A lysine, set between aspartates and a tyrosine in an N-terminal loop, marks one edge of the site on this RHS repeat protein from Pseudomonadota. The rest is mostly a face of strands mixing hydrophobic and polar side chains, with a C-terminal loop alongside.

Target: MDDKYSYDDYYLSYSGARLPLNMVNRLTAEDIHNRNTFFGVNRDEDGRIVLIHKRVYGAIELSHSYSYDAAGRLAGAEIIGADEDGRRLEFGSDGSIISDEEFEPDG

Starting nanobody: QVQLQESGGGLVQAGGSLRLSCAASGSVSRIDEMTWYRQAPGKQREWVATMNYIGRINYASSVEGRFTLSRDNAKNTVYLQMNSLKPEDTAVYYCNLQTIRGEYWGQGTQVTVSS

Structure prediction before any mutation:
Amino acid sequence: MDDKYSYDDYYLSYSGARLPLNMVNRLTAEDIHNRNTFFGVNRDEDGRIVLIHKRVYGAIELSHSYSYDAAGRLAGAEIIGADEDGRRLEFGSDGSIISDEEFEPDG
Amino acid sequence: QVQLQESGGGLVQAGGSLRLSCAASGSVSRIDEMTWYRQAPGKQREWVATMNYIGRINYASSVEGRFTLSRDNAKNTVYLQMNSLKPEDTAVYYCNLQTIRGEYWGQGTQVTVSS
């Protein structure tokens, strides 16, 4: 069976409030055929999360994208929700948030 | 509003090639996913290929190795390069874009592959 989505992994949910999101309750590609809601995840070559989509009835309702510095630490995040302005975060080497800006994803 | 315009369809002999384009215009937000579908007369719409925001691509098994997705972010345009075309590829091809704000469809472009 062909899988339309380009995700590396699928999850039912996430836990906690840290970034990158701590994805939990792993699903198979077959599992998502019977679900209205799931999270799709893409990873870079080192296994780090670079994209998360929350899918609800096929729509993307939440999008996270992440960037990492040369040492592999989280350096940036863009978070866009369906009903909210986007947030663009930058992180210092100690993991502190050094920038947190709202932006309009529609331009 | 986002508007999609497909182009590049036409009549081609089996074994030939075509390049379809899907150009997005208007207030284009970040495109999280773009998908080509096709529909032959009397058949259900069939998924062909999908590219997500970070450039990951997946193809239907019937076209893998023959079709290639790509995009030009500066032009908000997605391309489907179709090589080694077969009569079975004859269909109207539709572009679909998913954004956080909604889903958008083009009007379709006809591809006809003669034997």

The structures and all changes in binding described here were computed, and none was measured. Numbering runs sequentially along each chain, without an antibody scheme. Every replacement was made in the nanobody, on the best design so far, called the parent sequence.

The first trial combined T50E and N58T in CDR2. T50 had hydrogen-bonded to the backbone of target K4, and N58 to that of D3 and Y5, as well as to S6. The pair was predicted to impair binding severely. No reliable complex emerged, so either replacement might have unsettled the hold on the N-terminal loop.

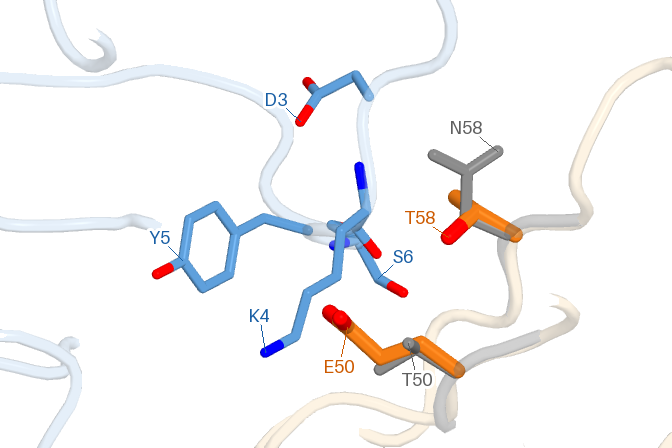
T50E and N58T overlaid on the parent's pose near target D3 to S6, with old side chains gray, new ones orange and the target blue. Each close-up shows one of several predicted models, with close polar atoms joined by dashes; the text follows the consensus of the predictions, so the two can differ.

Trial 2 made R56P alone. This CDR2 arginine had formed a salt bridge with target D8 and hydrogen bonds with S6 and the R43 backbone. The variant was expected to be a far weaker binder. Its placement was uncertain, plausibly because proline has neither the charge nor the reach for those contacts.

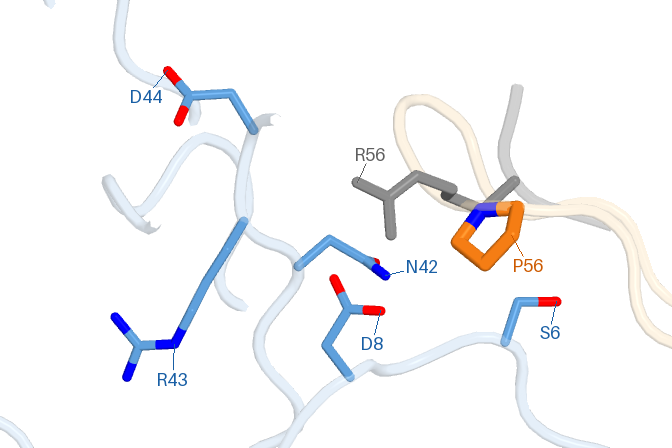
R56P overlaid on the parent's pose near target S6, D8 and R43.

In trial 3, R56K came with N52W and I54L. Beside the arginine's contacts, N52 had hydrogen-bonded to target N42, and I54 had rested against N42 and L51. Predicted binding fell sharply. With no dependable model, the three CDR2 replacements could not be told apart.

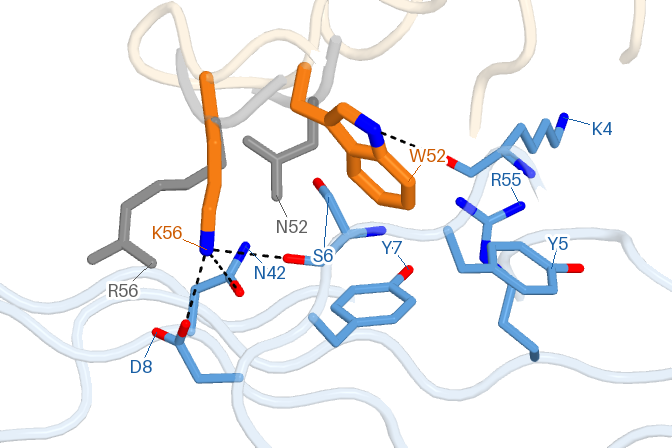
N52W and R56K near target S6, D8 and N42.

Trial 4 paired R56S with R101K, exchanging both the partner of target D8 and a CDR3 arginine that bonded to D106 and the backbone of G81, A82 and E84. This was predicted to impair binding greatly. The complex was again ill-defined, and the loss of R56 may have been enough to cause that.

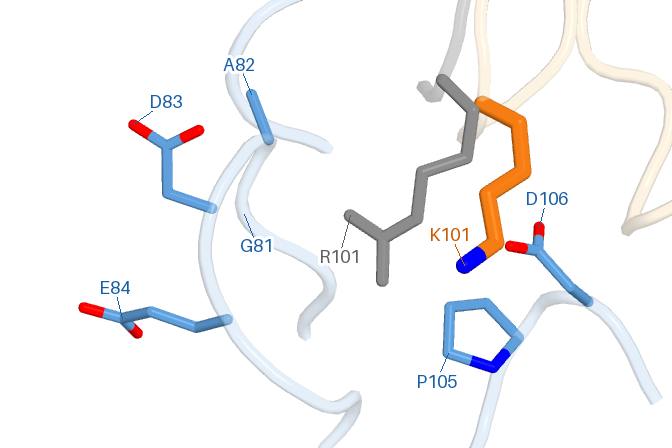
R101K overlaid on the parent's pose near target G81, A82, E84 and D106.

Trial 5 introduced V28I, D32L and N58K. In CDR1, V28 had no lasting contact, while D32 hydrogen-bonded to target H53 and S63 and touched I60. N58 lay along the N-terminal loop. The result was expected to be a stronger binder and became the parent sequence. K58 kept a hydrogen bond to the target's D3 backbone and added a salt bridge to its side chain, L32 lay against I60 and S63, and I28 only brushed P105 and D106. The new charge pair and a nonpolar neighbor for I60 could both have helped.

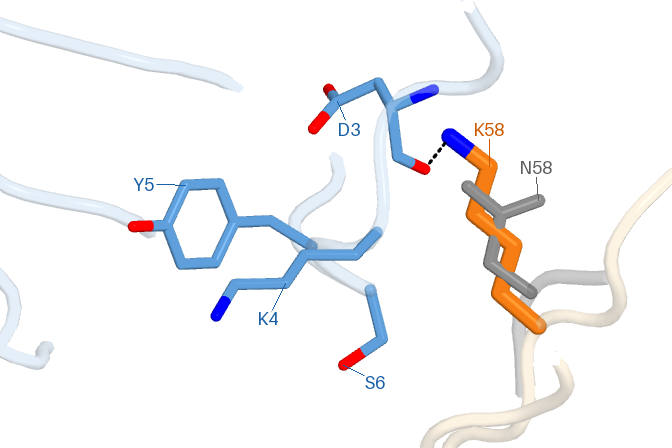
N58K near target D3, K4, Y5 and S6.

R56K and R101Y made up trial 6. R56 still held target D8 and R43, and R101 bonded to the A82 backbone. A much weaker binder was predicted, with no trustworthy pose. Lysine may keep arginine's charge without reproducing its spread of hydrogen bonds, although R101Y could also have contributed.

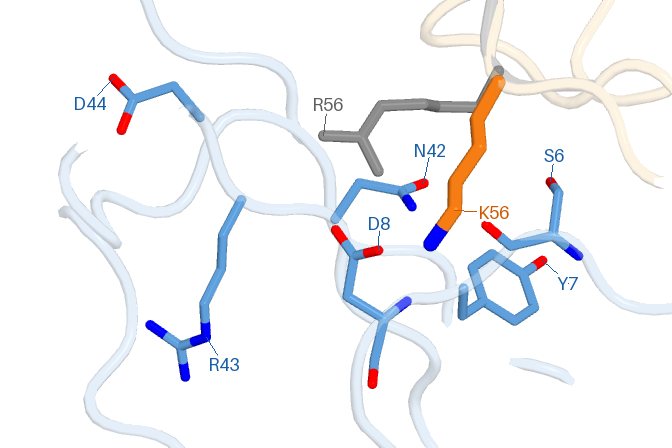
R56K overlaid on the parent's pose near target D8, N42 and R43.

Trial 7 tested L32F and T50D, where leucine had touched target I60 and S63 and threonine the K4 backbone. Together they were predicted to improve binding, and both were carried forward. F32 had no stable contact in this model, but D50 settled against target K4, which gained a salt bridge to nanobody E33, a hydrogen bond to T35 and contact with K58. Aspartate probably helped form an acidic pocket for the target's lysine. Glutamate in the first trial may have been too long, or let down by N58T.

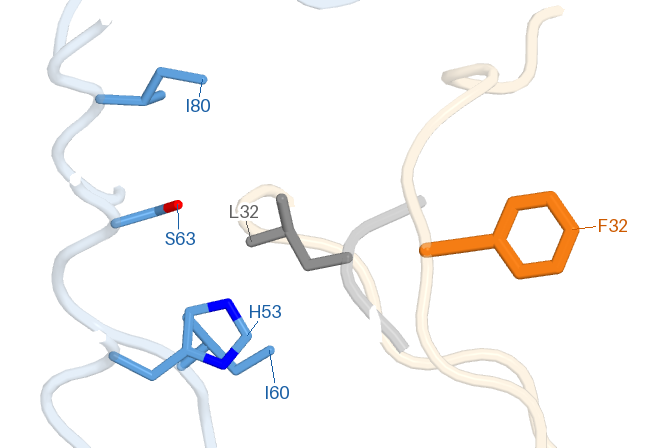
L32F near target H53, I60, S63 and I80.

Trial 8 brought E33P, I57K and R101K. E33 had bridged target K4 and R55, I57 had grazed S6, and R101 had bonded to the backbone of G81, A82 and E84. The variant was expected to be a weaker binder. The nanobody shifted, P33 and K57 made little or no contact, and K101 paired with target E104. Nanobody T35, Y37 and D50 all let go of K4, suggesting that the pocket had depended on E33.

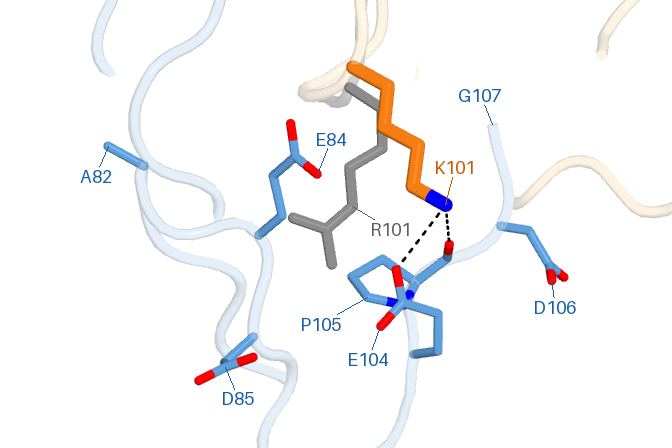
R101K near target E84, E104, P105 and G107.

In trial 9, S29H, I54T and I100N replaced residues that touched, respectively, target D106, N42 and L51, and the patch around I60 and I80. These were predicted to impair binding strongly. H29 gained a hydrogen bond to D106, but T54 kept only L51, and N100 left the patch for D83 and P105. Nanobody K58 also lost its salt bridge. Trading two isoleucines for polar residues likely cost hydrophobic contact.

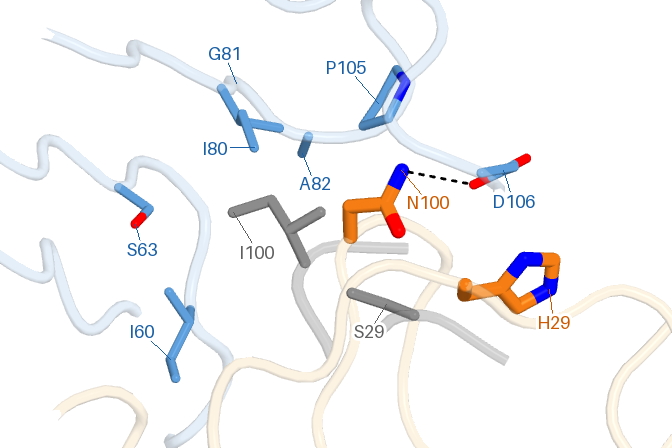
S29H and I100N near target I60, I80, P105 and D106.

Trial 10 joined I54P to R56Y, at the positions touching target N42 and L51, and D8 and R43. Binding was predicted to weaken. P54 retained L51, and Y56 lay against N42 and V50 with a backbone hydrogen bond to S6. The ring's packing apparently did not make up for the lost D8 salt bridge and the change at 54.

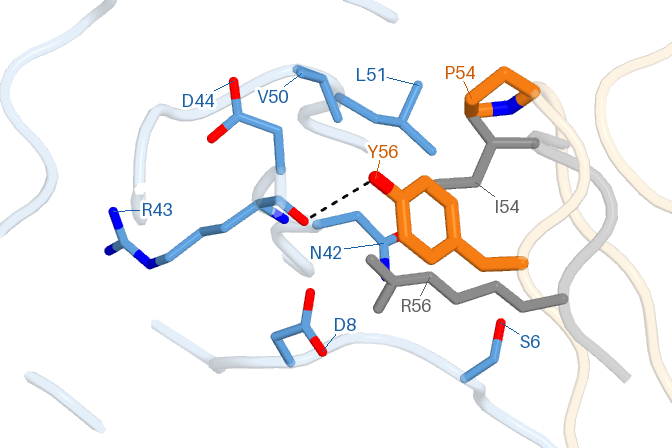
I54P and R56Y near target D8, N42, V50 and L51.

Trial 11 changed only E33, the partner of target K4 and R55, through E33Q. The design was expected to be a far weaker binder. Q33 still hydrogen-bonded to R55, but both salt bridges were gone, as were the bonds from nanobody T35 and Y37 to K4. Since glutamine is nearly the same shape as glutamate, the charge was probably what mattered.

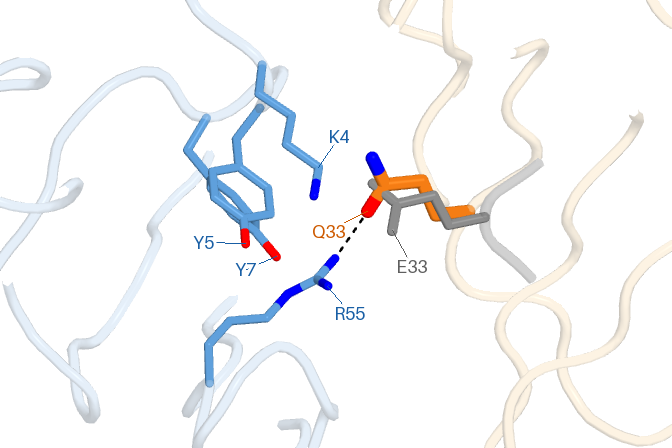
E33Q near target K4 and R55.

K58R, in trial 12, replaced the lysine that paired with target D3, bonded to the loop's backbone and leaned on K4. It was predicted to impair binding heavily. R58 bonded to the backbone from D3 to Y5 but formed no salt bridge, and K4 lost nanobody E33, T35 and Y37. The bulkier group seems to have drawn the loop out of its pocket.

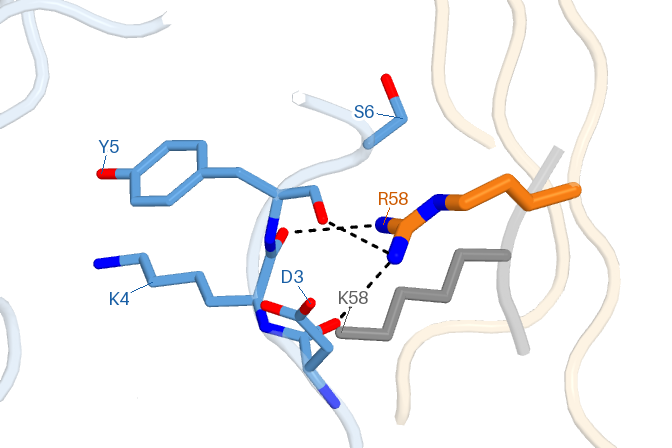
K58R near target D3, K4, Y5 and S6.

Trial 13 made R56V, again at the contact with target D8 and R43. A far weaker binder was expected, and no convincing complex formed. This single replacement supported the inference that the long, charged arginine anchored CDR2.

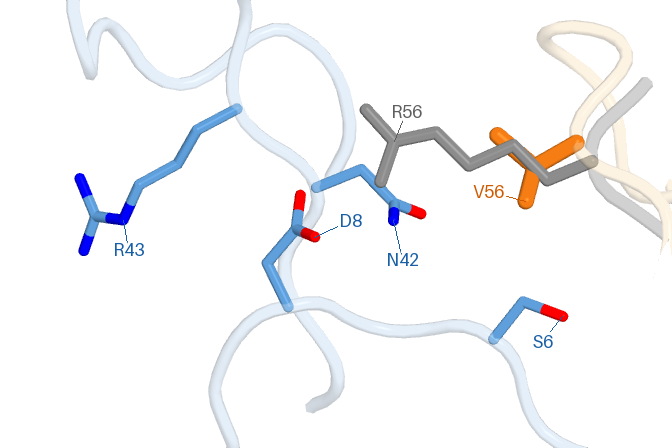
R56V near target S6, D8, N42 and R43.

Trial 14 tested Y53Q, where the CDR2 tyrosine had lain against target L51, H53 and I60. It was predicted to improve binding and entered the parent sequence. Q53 kept the L51 contact and hydrogen-bonded to H53, S63 and S65. A flexible amide, both donor and acceptor, probably suited this polar cluster better than a ring.

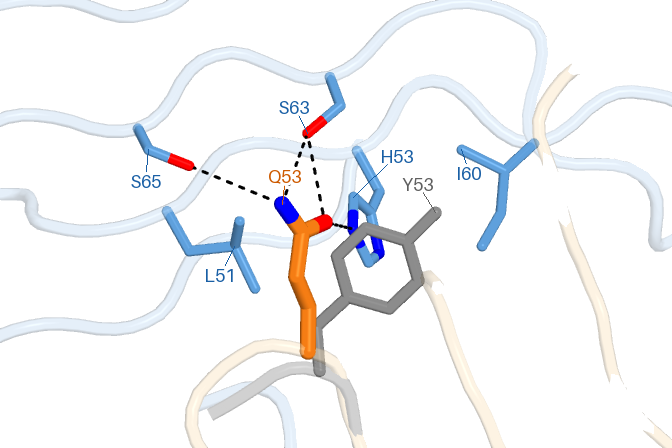
Y53Q near target L51, H53, S63 and S65.

Trial 15 combined E33I with N52S. E33 had paired with target K4 and R55, and N52 had hydrogen-bonded to S6 and N42. The expected binding was much weaker. I33 touched Y7 and H53, S52 scarcely reached the target, and nanobody R30 came away from I80 and P105. As with E33Q, the missing charge was a likely cause.

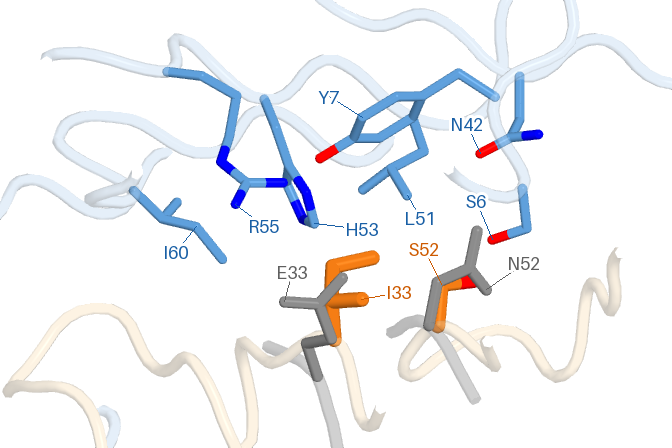
E33I and N52S near target S6, Y7, N42, H53 and R55.

In trial 16, I28V and F32L restored earlier residues. I28 had skimmed target D106 and G107, and F32 by now rested on I60, S63 and I80. Predicted binding was essentially unchanged, and the parent sequence stayed. V28 remained peripheral and L32 covered I60 and S63. This hinted that the gain in trial 7 owed more to T50D than to L32F.

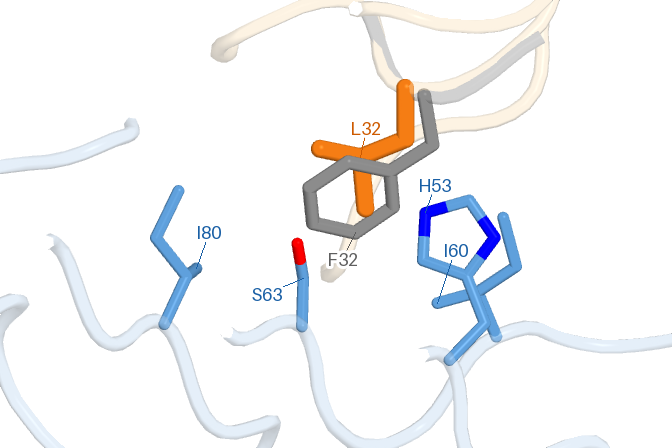
F32L near target H53, I60, S63 and I80.

Trial 17 made S29D and I54A, where serine had brushed target P105 and D106 and isoleucine had covered N42 and L51. The pair was predicted to impair binding drastically. No pose was reliable, but repulsion from D106 or lost cover over L51 could explain it.

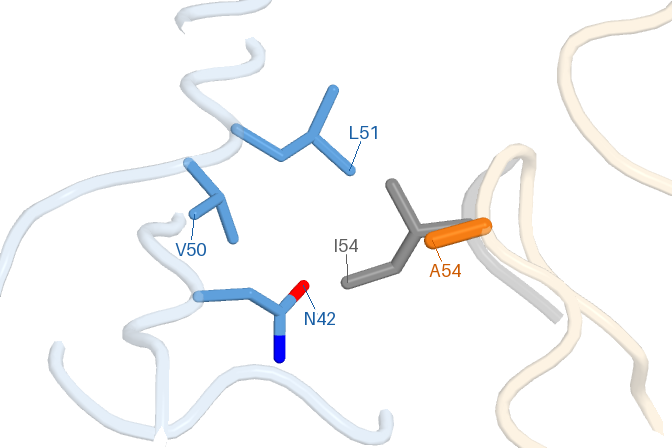
I54A overlaid on the parent's pose near target N42, V50 and L51.

Trial 18 grouped F32L, N52P and Q98Y. F32 had sat on the target's I60 patch, N52 had bonded to S6 and N42, and Q98 had lightly touched G58 to I60. The variant was expected to be a far weaker binder and had no well-defined pose. Because F32L had been tolerated before, N52P or Q98Y was the likelier cause.

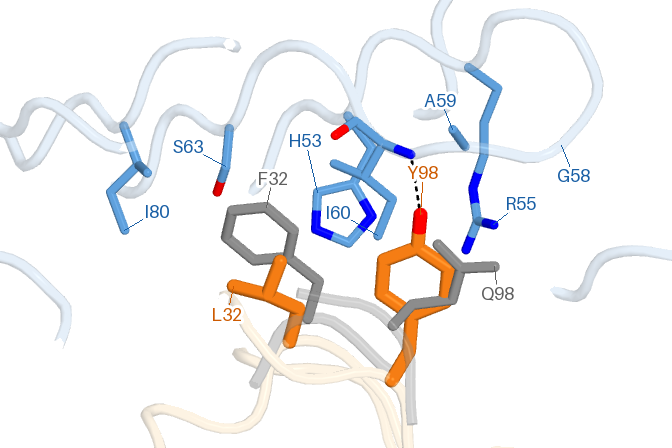
F32L and Q98Y near target G58, A59, I60 and S63.

The best design was that of trial 14, carrying V28I, D32F, T50D, Y53Q and N58K. Its interface was modelled with confidence, and it was expected to be a far stronger binder than the starting nanobody.

Final nanobody: QVQLQESGGGLVQAGGSLRLSCAASGSISRIFEMTWYRQAPGKQREWVADMNQIGRIKYASSVEGRFTLSRDNAKNTVYLQMNSLKPEDTAVYYCNLQTIRGEYWGQGTQVTVSS

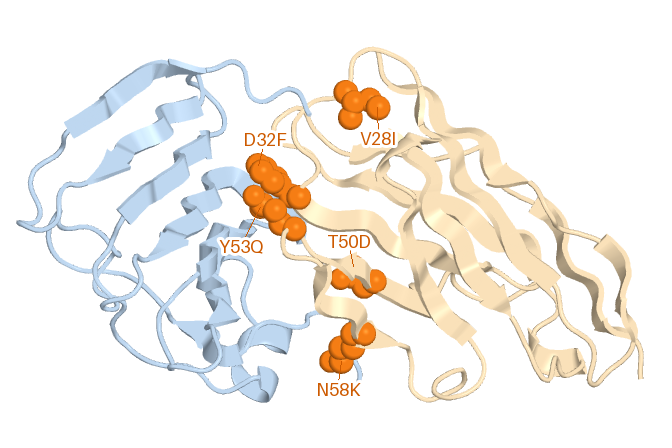
The final complex, with the target pale blue, the nanobody pale orange and the replaced side chains as orange spheres.

Overall, the predictions favored a binder that encloses target K4, with glutamate at 33 also reaching R55, aspartate at 50, and T35, Y37 and W47 completing the pocket. They favored lysine at 58 for target D3, arginine at 56 for D8 and R43, and glutamine at 53 for H53, S63 and S65. Leucine or phenylalanine suited position 32, beside target I60. On the less direct evidence of combined replacements, asparagine at 52 and isoleucines at 54 and 100 were worth keeping for target N42, L51 and I80. The changes to avoid were neutralizing E33, replacing R56, and assuming that lysine and arginine are interchangeable.